Student: The nanobody covers a patch of strands, helices and loops, mixing acidic and hydrophobic side chains, on an SseB protein N-terminal domain-containing protein from Methanobrevibacter.

Target: MEINIEELKKVTLYCPTYKVDDDMNFIAFGDENNFKIAVFTTEEKYEAGYEYLKLDQQEQEYSLYTTDMELFIELAVNDDGFSGLIVNLPEDNMIVDSEKLASLK

Starting nanobody: QVQLVESGGGSVQPGESLRLSCQASGRDSNIAEMAWYRQAPGKQRELVARITRSQGPIYGDSAWGRFTISRDNTRNTVYLQMTSLNVEDTAVYYCNGLSLKGSSMGSFRDYWGRGTQVTVSS

Modelled complex:
Amino acid sequence: MEINIEELKKVTLYCPTYKVDDDMNFIAFGDENNFKIAVFTTEEKYEAGYEYLKLDQQEQEYSLYTTDMELFIELAVNDDGFSGLIVNLPEDNMIVDSEKLASLK
Amino acid sequence: QVQLVESGGGSVQPGESLRLSCQASGRDSNIAEMAWYRQAPGKQRELVARITRSQGPIYGDSAWGRFTISRDNTRNTVYLQMTSLNVEDTAVYYCNGLSLKGSSMGSFRDYWGRGTQVTVSS
């Protein structure tokens, strides 16, 4: 946190998404009052997660969306139901909770 | 629906400056993040700069040290101040806005402007 906050906010995240009508959606686990979003820190991790989650076998079409940590910091500040990120399924399966994300604001 | 309208593009000589503006308008103006992207002919679109409502800016490699993004939240407007322009900065510059839908479990909507041309030639 004290090292370089701007570099931490610039971490690139690789996110599987799907479209419903005009809306894009991250893959979320949980419910509207307590959900986490699946993200990946590299393309290789994304591909492994894509395979693990069997996204090529779903009726939904999934696309890679790339963004950075700042988007999820903003979500953590504005959506009480968002509880954090699940990073690099299945290999790392690391949780970054929303309170930690909001503290990086 | 949200509309993004860019302005401020044009032709300049190397070393000169330009300021781009992008205004978001529409009924749903909950724009969490605004950004500038650019695309030169034959190249992929690349991030120039990004800014959220509450966070400081993030710059792409091409903008570091020369460009400044800023945001006026009351006017839903983002600016890109470009200085020390060179011929490699020639591109169409696109405004991008991302609206987060609260309580929708991570749903979002992505908006793009039509772009504004920036040409740097000697």
């Amino acid at each position: 946190m004290e090292i370089n906050i701007e570099e931490l906010k610039k971490v690139t995240l690789y996110c599987p998404t799907y479209k419903v009508d005009d809306d894009m959606n991250f893959i979320a686990f949980g419910d509207e009052n307590n959900f986490k979003i699946a993200v990946f820190t590299t393309e290789e991790k994304y591909e492994a997660g894509y395979e693990y989650l069997k996204l090529d076998q779903q009726e939904q079409e999934y696309s890679l969306y790339t963004t950075d940590m700042e988007l999820f910091i903003e979500l953590a500040v504005n959506d009480d139901g968002f509880s954090g990120l699940i990073v690099n399924l299945p290999e790392d399966n690391m949780i970054v909770d929303s309170e930690k994300l909001a503290s990086l604001k | 629906q949200v509309q993004l309208v860019e302005s401020g593009g044009g032709s300049v000589q190397p070393g000169e400056s330009l300021r781009l503006s992008c205004q978001a308008s529409g009924r749903d103006s909950n724009i969490a993040e605004m950004a500038w992207y650019r695309q030169a002919p034959g190249k992929q679109r690349e991030l120039v700069a990004r800014i959220t409502r509450s966070q400081g800016p993030i710059y792409g490699d091409s903008a570091w040290g020369r460009f400044t993004i800023s945001r006026d939240n009351t006017r839903n407007t983002v600016y890109l101040q470009m200085t020390s322009l060179n011929v490699e900065d020639t591109a169409v510059y696109y405004c991008n806005g991302l609206s987060l839908k609260g309580s929708s479990m991570g749903s979002f909507r992505d908006y793009w402007g039509r772009g504004t041309q920036v040409t740097v030639s000697s």

Tutor: Every effect here rests on a computed assessment of a predicted interface, so neither structures nor outcomes are measured. Each mutant is compared with the baseline, the best design so far. Numbering is sequential along each chain, not an antibody scheme.

Student: In the binder's CDR2, what does R to G at position 53 do? The arginine forms a salt bridge with target E74.

Tutor: Predicted affinity holds steady. The glycine cannot be placed reliably, but the bridge appears dispensable.

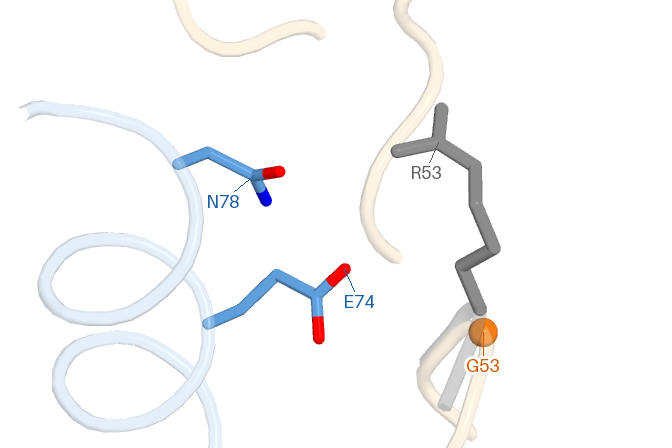
R to G at position 53 near target E74 and N78, with the old residue gray, the new orange and the target's blue. Each close-up shows one of several predicted models, with close polar atoms joined by dashes; some don't hold up in repeat predictions, and the text doesn't count them.

Student: And F to L at position 108, in CDR3? The ring lies against target T17, M24, F26 and Y65.

Tutor: The modelled interaction is about as strong. Leucine keeps the backbone hydrogen bond to target M24 and touches M24, F26 and L71. The binder shifts, perhaps compensating for the missing ring.

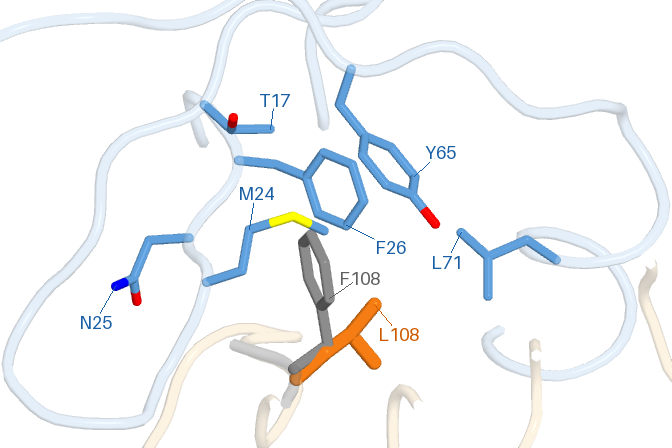
F to L at position 108, with target M24, F26 and L71.

Student: What about G to Y at position 102? Glycine only grazes target D79.

Tutor: Predicted affinity rises, and this becomes the baseline. Tyrosine rests against target L75, N78 and D79, plausibly covering more of the helix end.

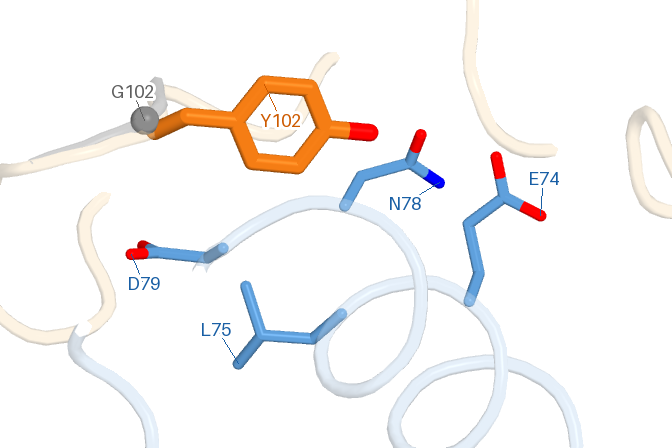
G to Y at position 102, with target L75, N78 and D79.

Student: And S to Y at position 103, where a backbone hydrogen bond reaches target D79?

Tutor: Little changes in predicted affinity. The bond goes and tyrosine hardly meets D79, suggesting that this contact matters little.

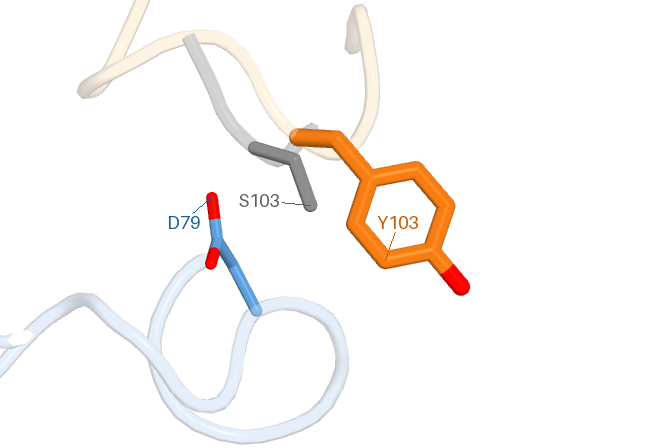
S to Y at position 103, beside target D79.

Student: What does R to L at position 53 do, given arginine's bridge to target E74?

Tutor: It leaves predicted affinity level. Leucine leans on E74 instead; as with glycine, the charge seems unnecessary.

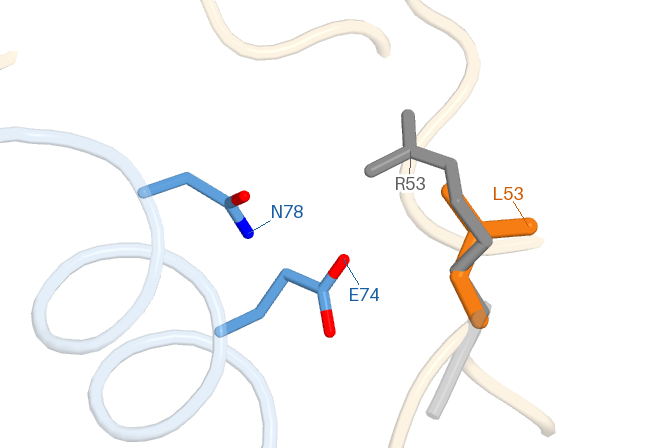
R to L at position 53, near target E74 and N78.

Student: How about G to N at position 56? Glycine has no consistent target contact.

Tutor: The modelled interaction gets stronger, so N56 joins the baseline. It touches target K10 and hydrogen-bonds to D68, probably a useful new anchor. Binder R50 also trades its D68 salt bridge for bonds to target Y65 and T66.

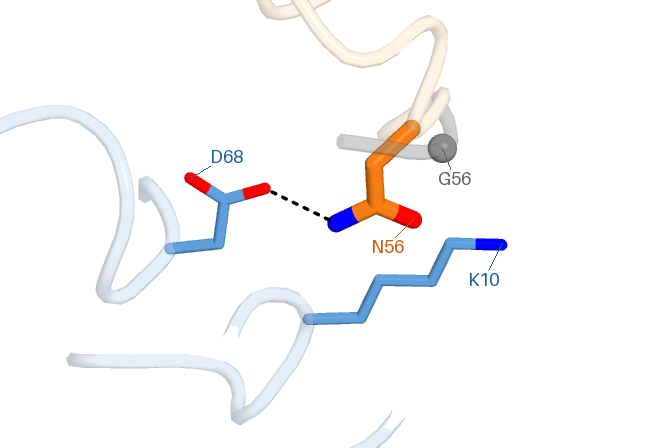
G to N at position 56 near target K10 and D68, the old binder overlaid on the new pose.

Student: And S to G at position 103, with its backbone bond to target D79?

Tutor: Predicted affinity is essentially unchanged. The bond survives, as it needs no serine side chain.

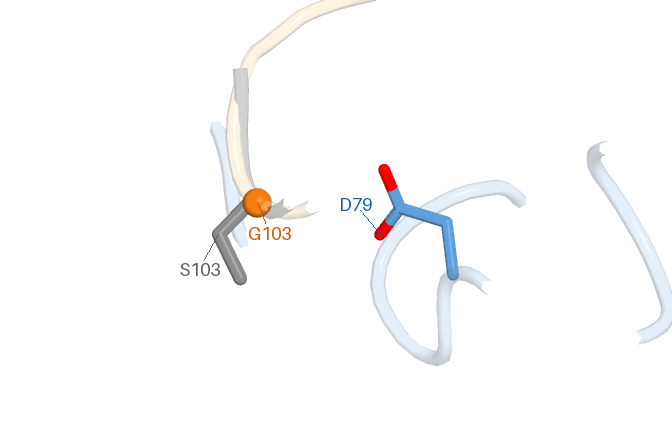
S to G at position 103, beside target D79.

Student: What about Y to A at position 102? In this baseline, the ring touches target N78.

Tutor: The modelled interaction stays about the same, though alanine merely brushes target D79. Ring packing therefore doesn't fully explain the earlier gain. The baseline keeps Y102.

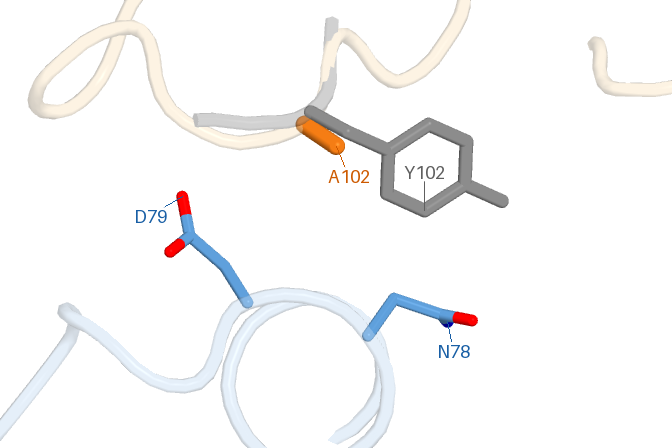
Y to A at position 102, with target N78 and D79.

Student: And I to Y at position 58? Isoleucine sits against target T66 and T67.

Tutor: Predicted affinity falls. Tyrosine retains only T66, and binder N56 loses target K10 and D68, so the larger ring may unsettle CDR2.

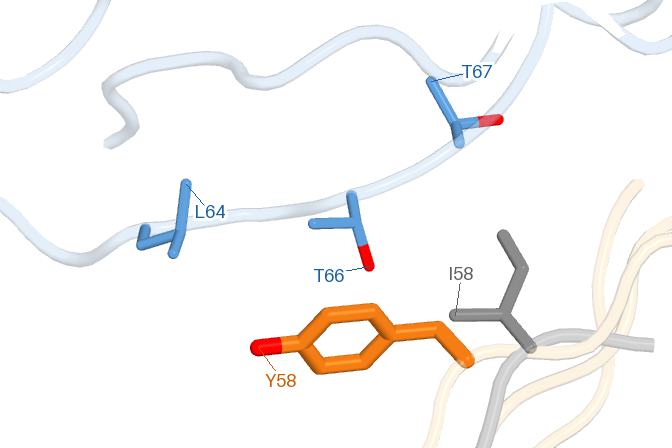
I to Y at position 58, with target T66 and T67.

Student: Binder M105 touches target D31, E32 and F35. What follows from M to Y at position 105?

Tutor: No real change in predicted affinity. Tyrosine keeps those contacts and hydrogen-bonds to the backbone of target A28 and G30. Those bonds may only repay the cost of displacing water.

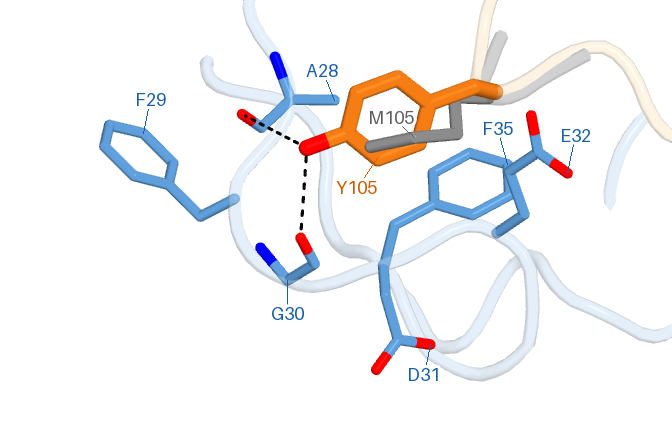
M to Y at position 105, with target A28, G30 and F35.

Student: And R to Q at position 109? Arginine touches target D22 and forms a salt bridge with D23.

Tutor: The modelled interaction gets weaker. Shorter, neutral glutamine scarcely reaches either aspartate, suggesting that this acidic spot favors a long, positive side chain.

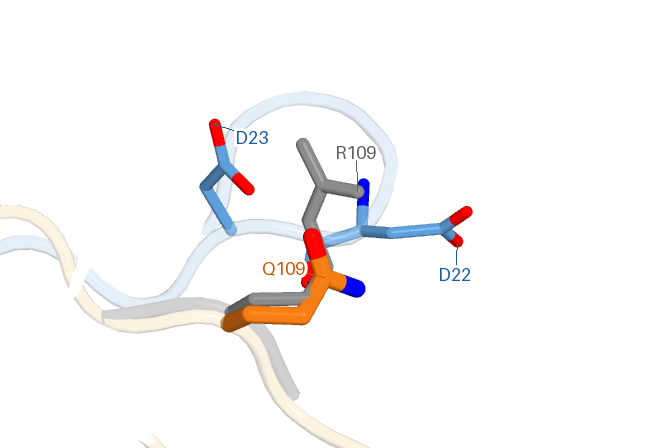
R to Q at position 109, with target D22 and D23.

Student: What about D to M at position 110? Aspartate just skims target M24.

Tutor: Predicted affinity rises sharply, and M110 enters the baseline. It nestles against target M24 and Y65, a hydrophobic surface that likely suits it better than a charge. Binder T52 and S54 also gain hydrogen bonds to target E70.

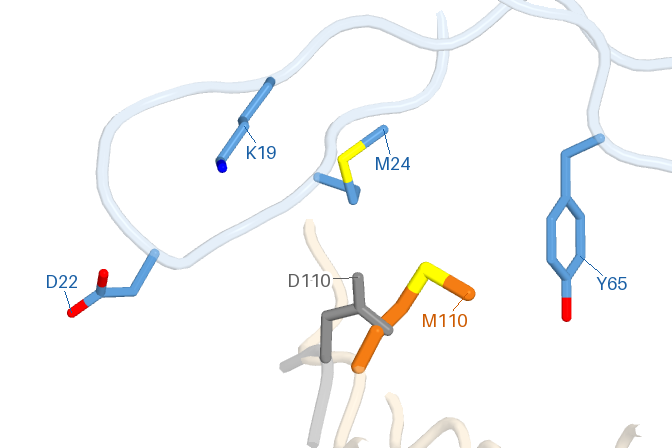
D to M at position 110, with target M24 and Y65.

Student: And N to I at position 56, where asparagine hydrogen-bonds to target D68?

Tutor: This replacement weakens the modelled interaction. Isoleucine touches target E70 instead, and binder T52 and S54 each lose a bond to E70. The amide probably helps position the loop.

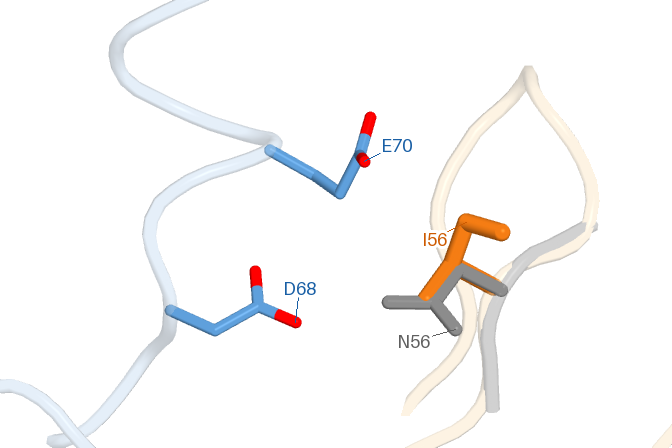
N to I at position 56 near target D68 and E70, the old binder overlaid on the new pose.

Student: In CDR1, what about E to M at position 33? Glutamate hydrogen-bonds to target Y65 and T67 and touches L71, but sits near the similarly charged D68.

Tutor: Predicted affinity falls steeply. Methionine keeps only the L71 contact. The hydrogen bonds apparently outweigh any repulsion.

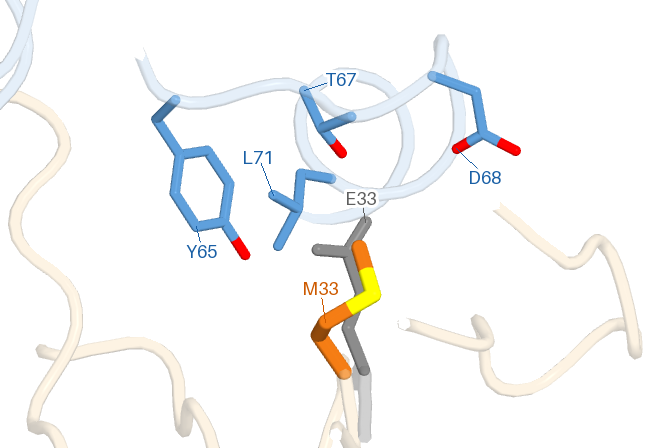
E to M at position 33, with target Y65, T67, D68 and L71.

Student: And F to I at position 108? The ring now contacts target T17, M24, N25 and F26.

Tutor: Here the modelled interaction gets weaker. Isoleucine retains M24 and F26, but binder G106 and R109 lose hydrogen bonds to the target's backbone. Since leucine is tolerated in an earlier baseline, branching next to the backbone may be the trouble.

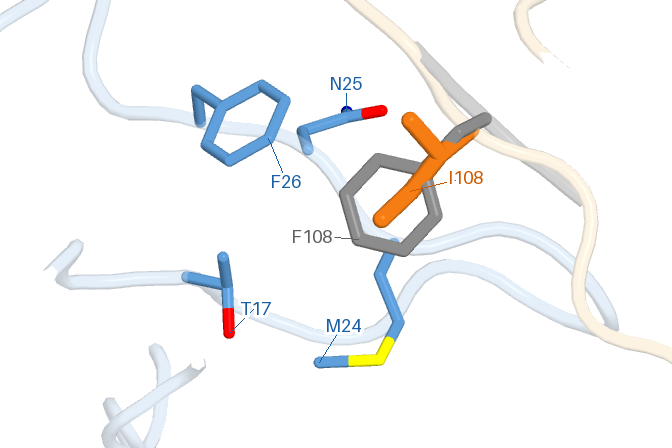
F to I at position 108, with target T17, M24, N25 and F26.

Student: How does L to W at position 100 fare? Leucine lies on the target helix at L71, E74 and L75.

Tutor: The modelled interaction gets much weaker. Tryptophan adds target F26, F72 and a bond to L71's backbone, but CDR2 loses its hydrogen bonds to target E70. The bulk may displace the binder.

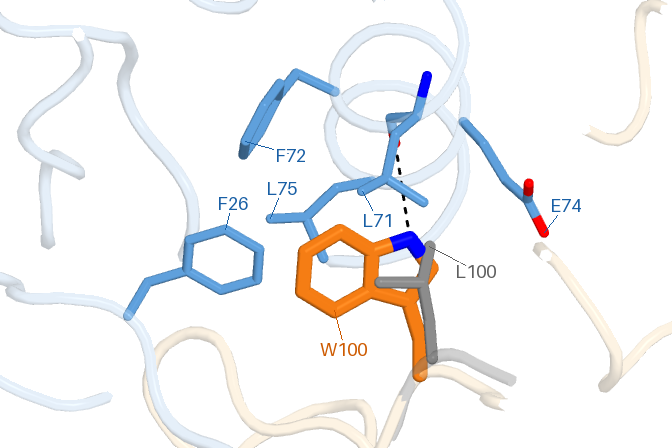
L to W at position 100, with target F26, L71 and L75.

Student: And L to W at position 98, where leucine touches target Y65?

Tutor: There is a large fall in predicted affinity. Tryptophan also reaches target M24, while binder T52 and S54 switch hydrogen bonds from target E70 to D68. Fitting the ring seems to disturb distant contacts.

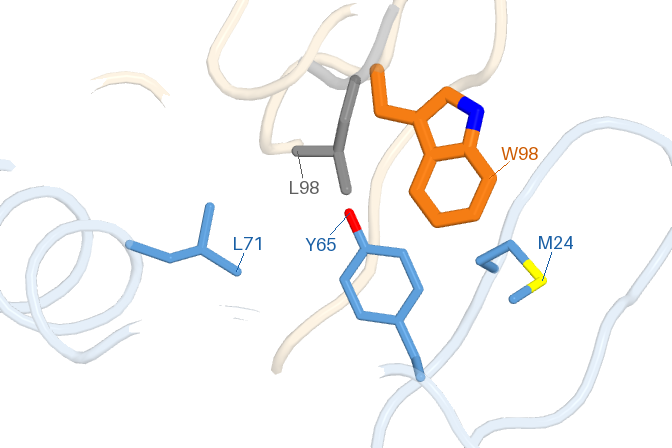
L to W at position 98, with target M24, Y65 and L71.

Student: What about S to W at position 107? Serine hydrogen-bonds to target N25.

Tutor: Predicted affinity falls a long way. Tryptophan spreads over target Y18, V20 and D23 to N25, but binder L100 and Y102 lose helix contacts, perhaps because CDR3 is pulled aside.

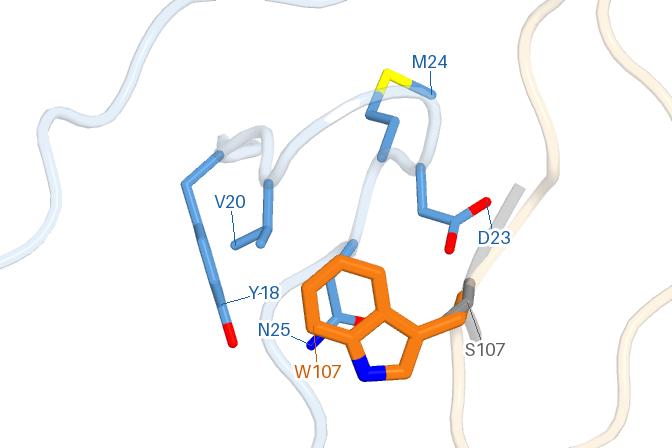
S to W at position 107, with target Y18, V20 and N25.

Student: Which design comes out best overall?

Tutor: The one carrying G to Y at position 102, G to N at position 56 and D to M at position 110. Its predicted affinity is far above the start's, and its interface is confidently modelled.

Final nanobody: QVQLVESGGGSVQPGESLRLSCQASGRDSNIAEMAWYRQAPGKQRELVARITRSQNPIYGDSAWGRFTISRDNTRNTVYLQMTSLNVEDTAVYYCNGLSLKYSSMGSFRMYWGRGTQVTVSS

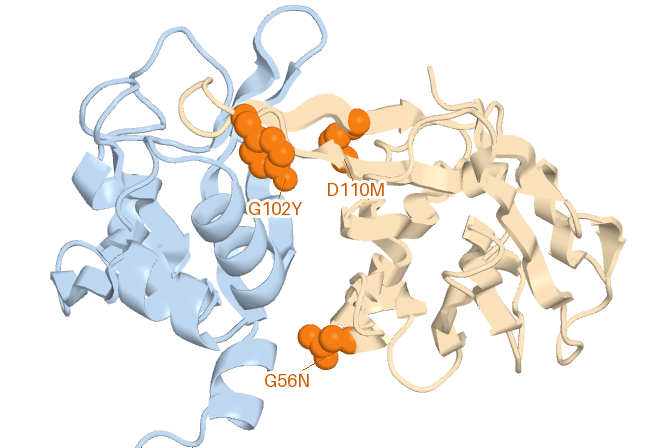
The final complex, target pale blue and binder pale orange, with the replaced side chains as orange spheres.

Student: So what does this target want from a binder?

Tutor: The predictions favor hydrophobic methionine at binder position 110, against target M24 and Y65, and phenylalanine or possibly leucine at 108, where CDR3 pairs with a target strand. They also favor specific polar partners: binder E33 for target Y65 and T67, binder N56 for target D68, and positive binder R109 for target D23. Binder positions 53, 103 and 105 tolerate the replacements tried, and 102 accepts tyrosine or alanine.

They disfavor removing those polar partners, isoleucine at 108, tyrosine in place of binder I58, and tryptophan in place of binder L98, L100 or S107, where extra local contacts come with losses elsewhere.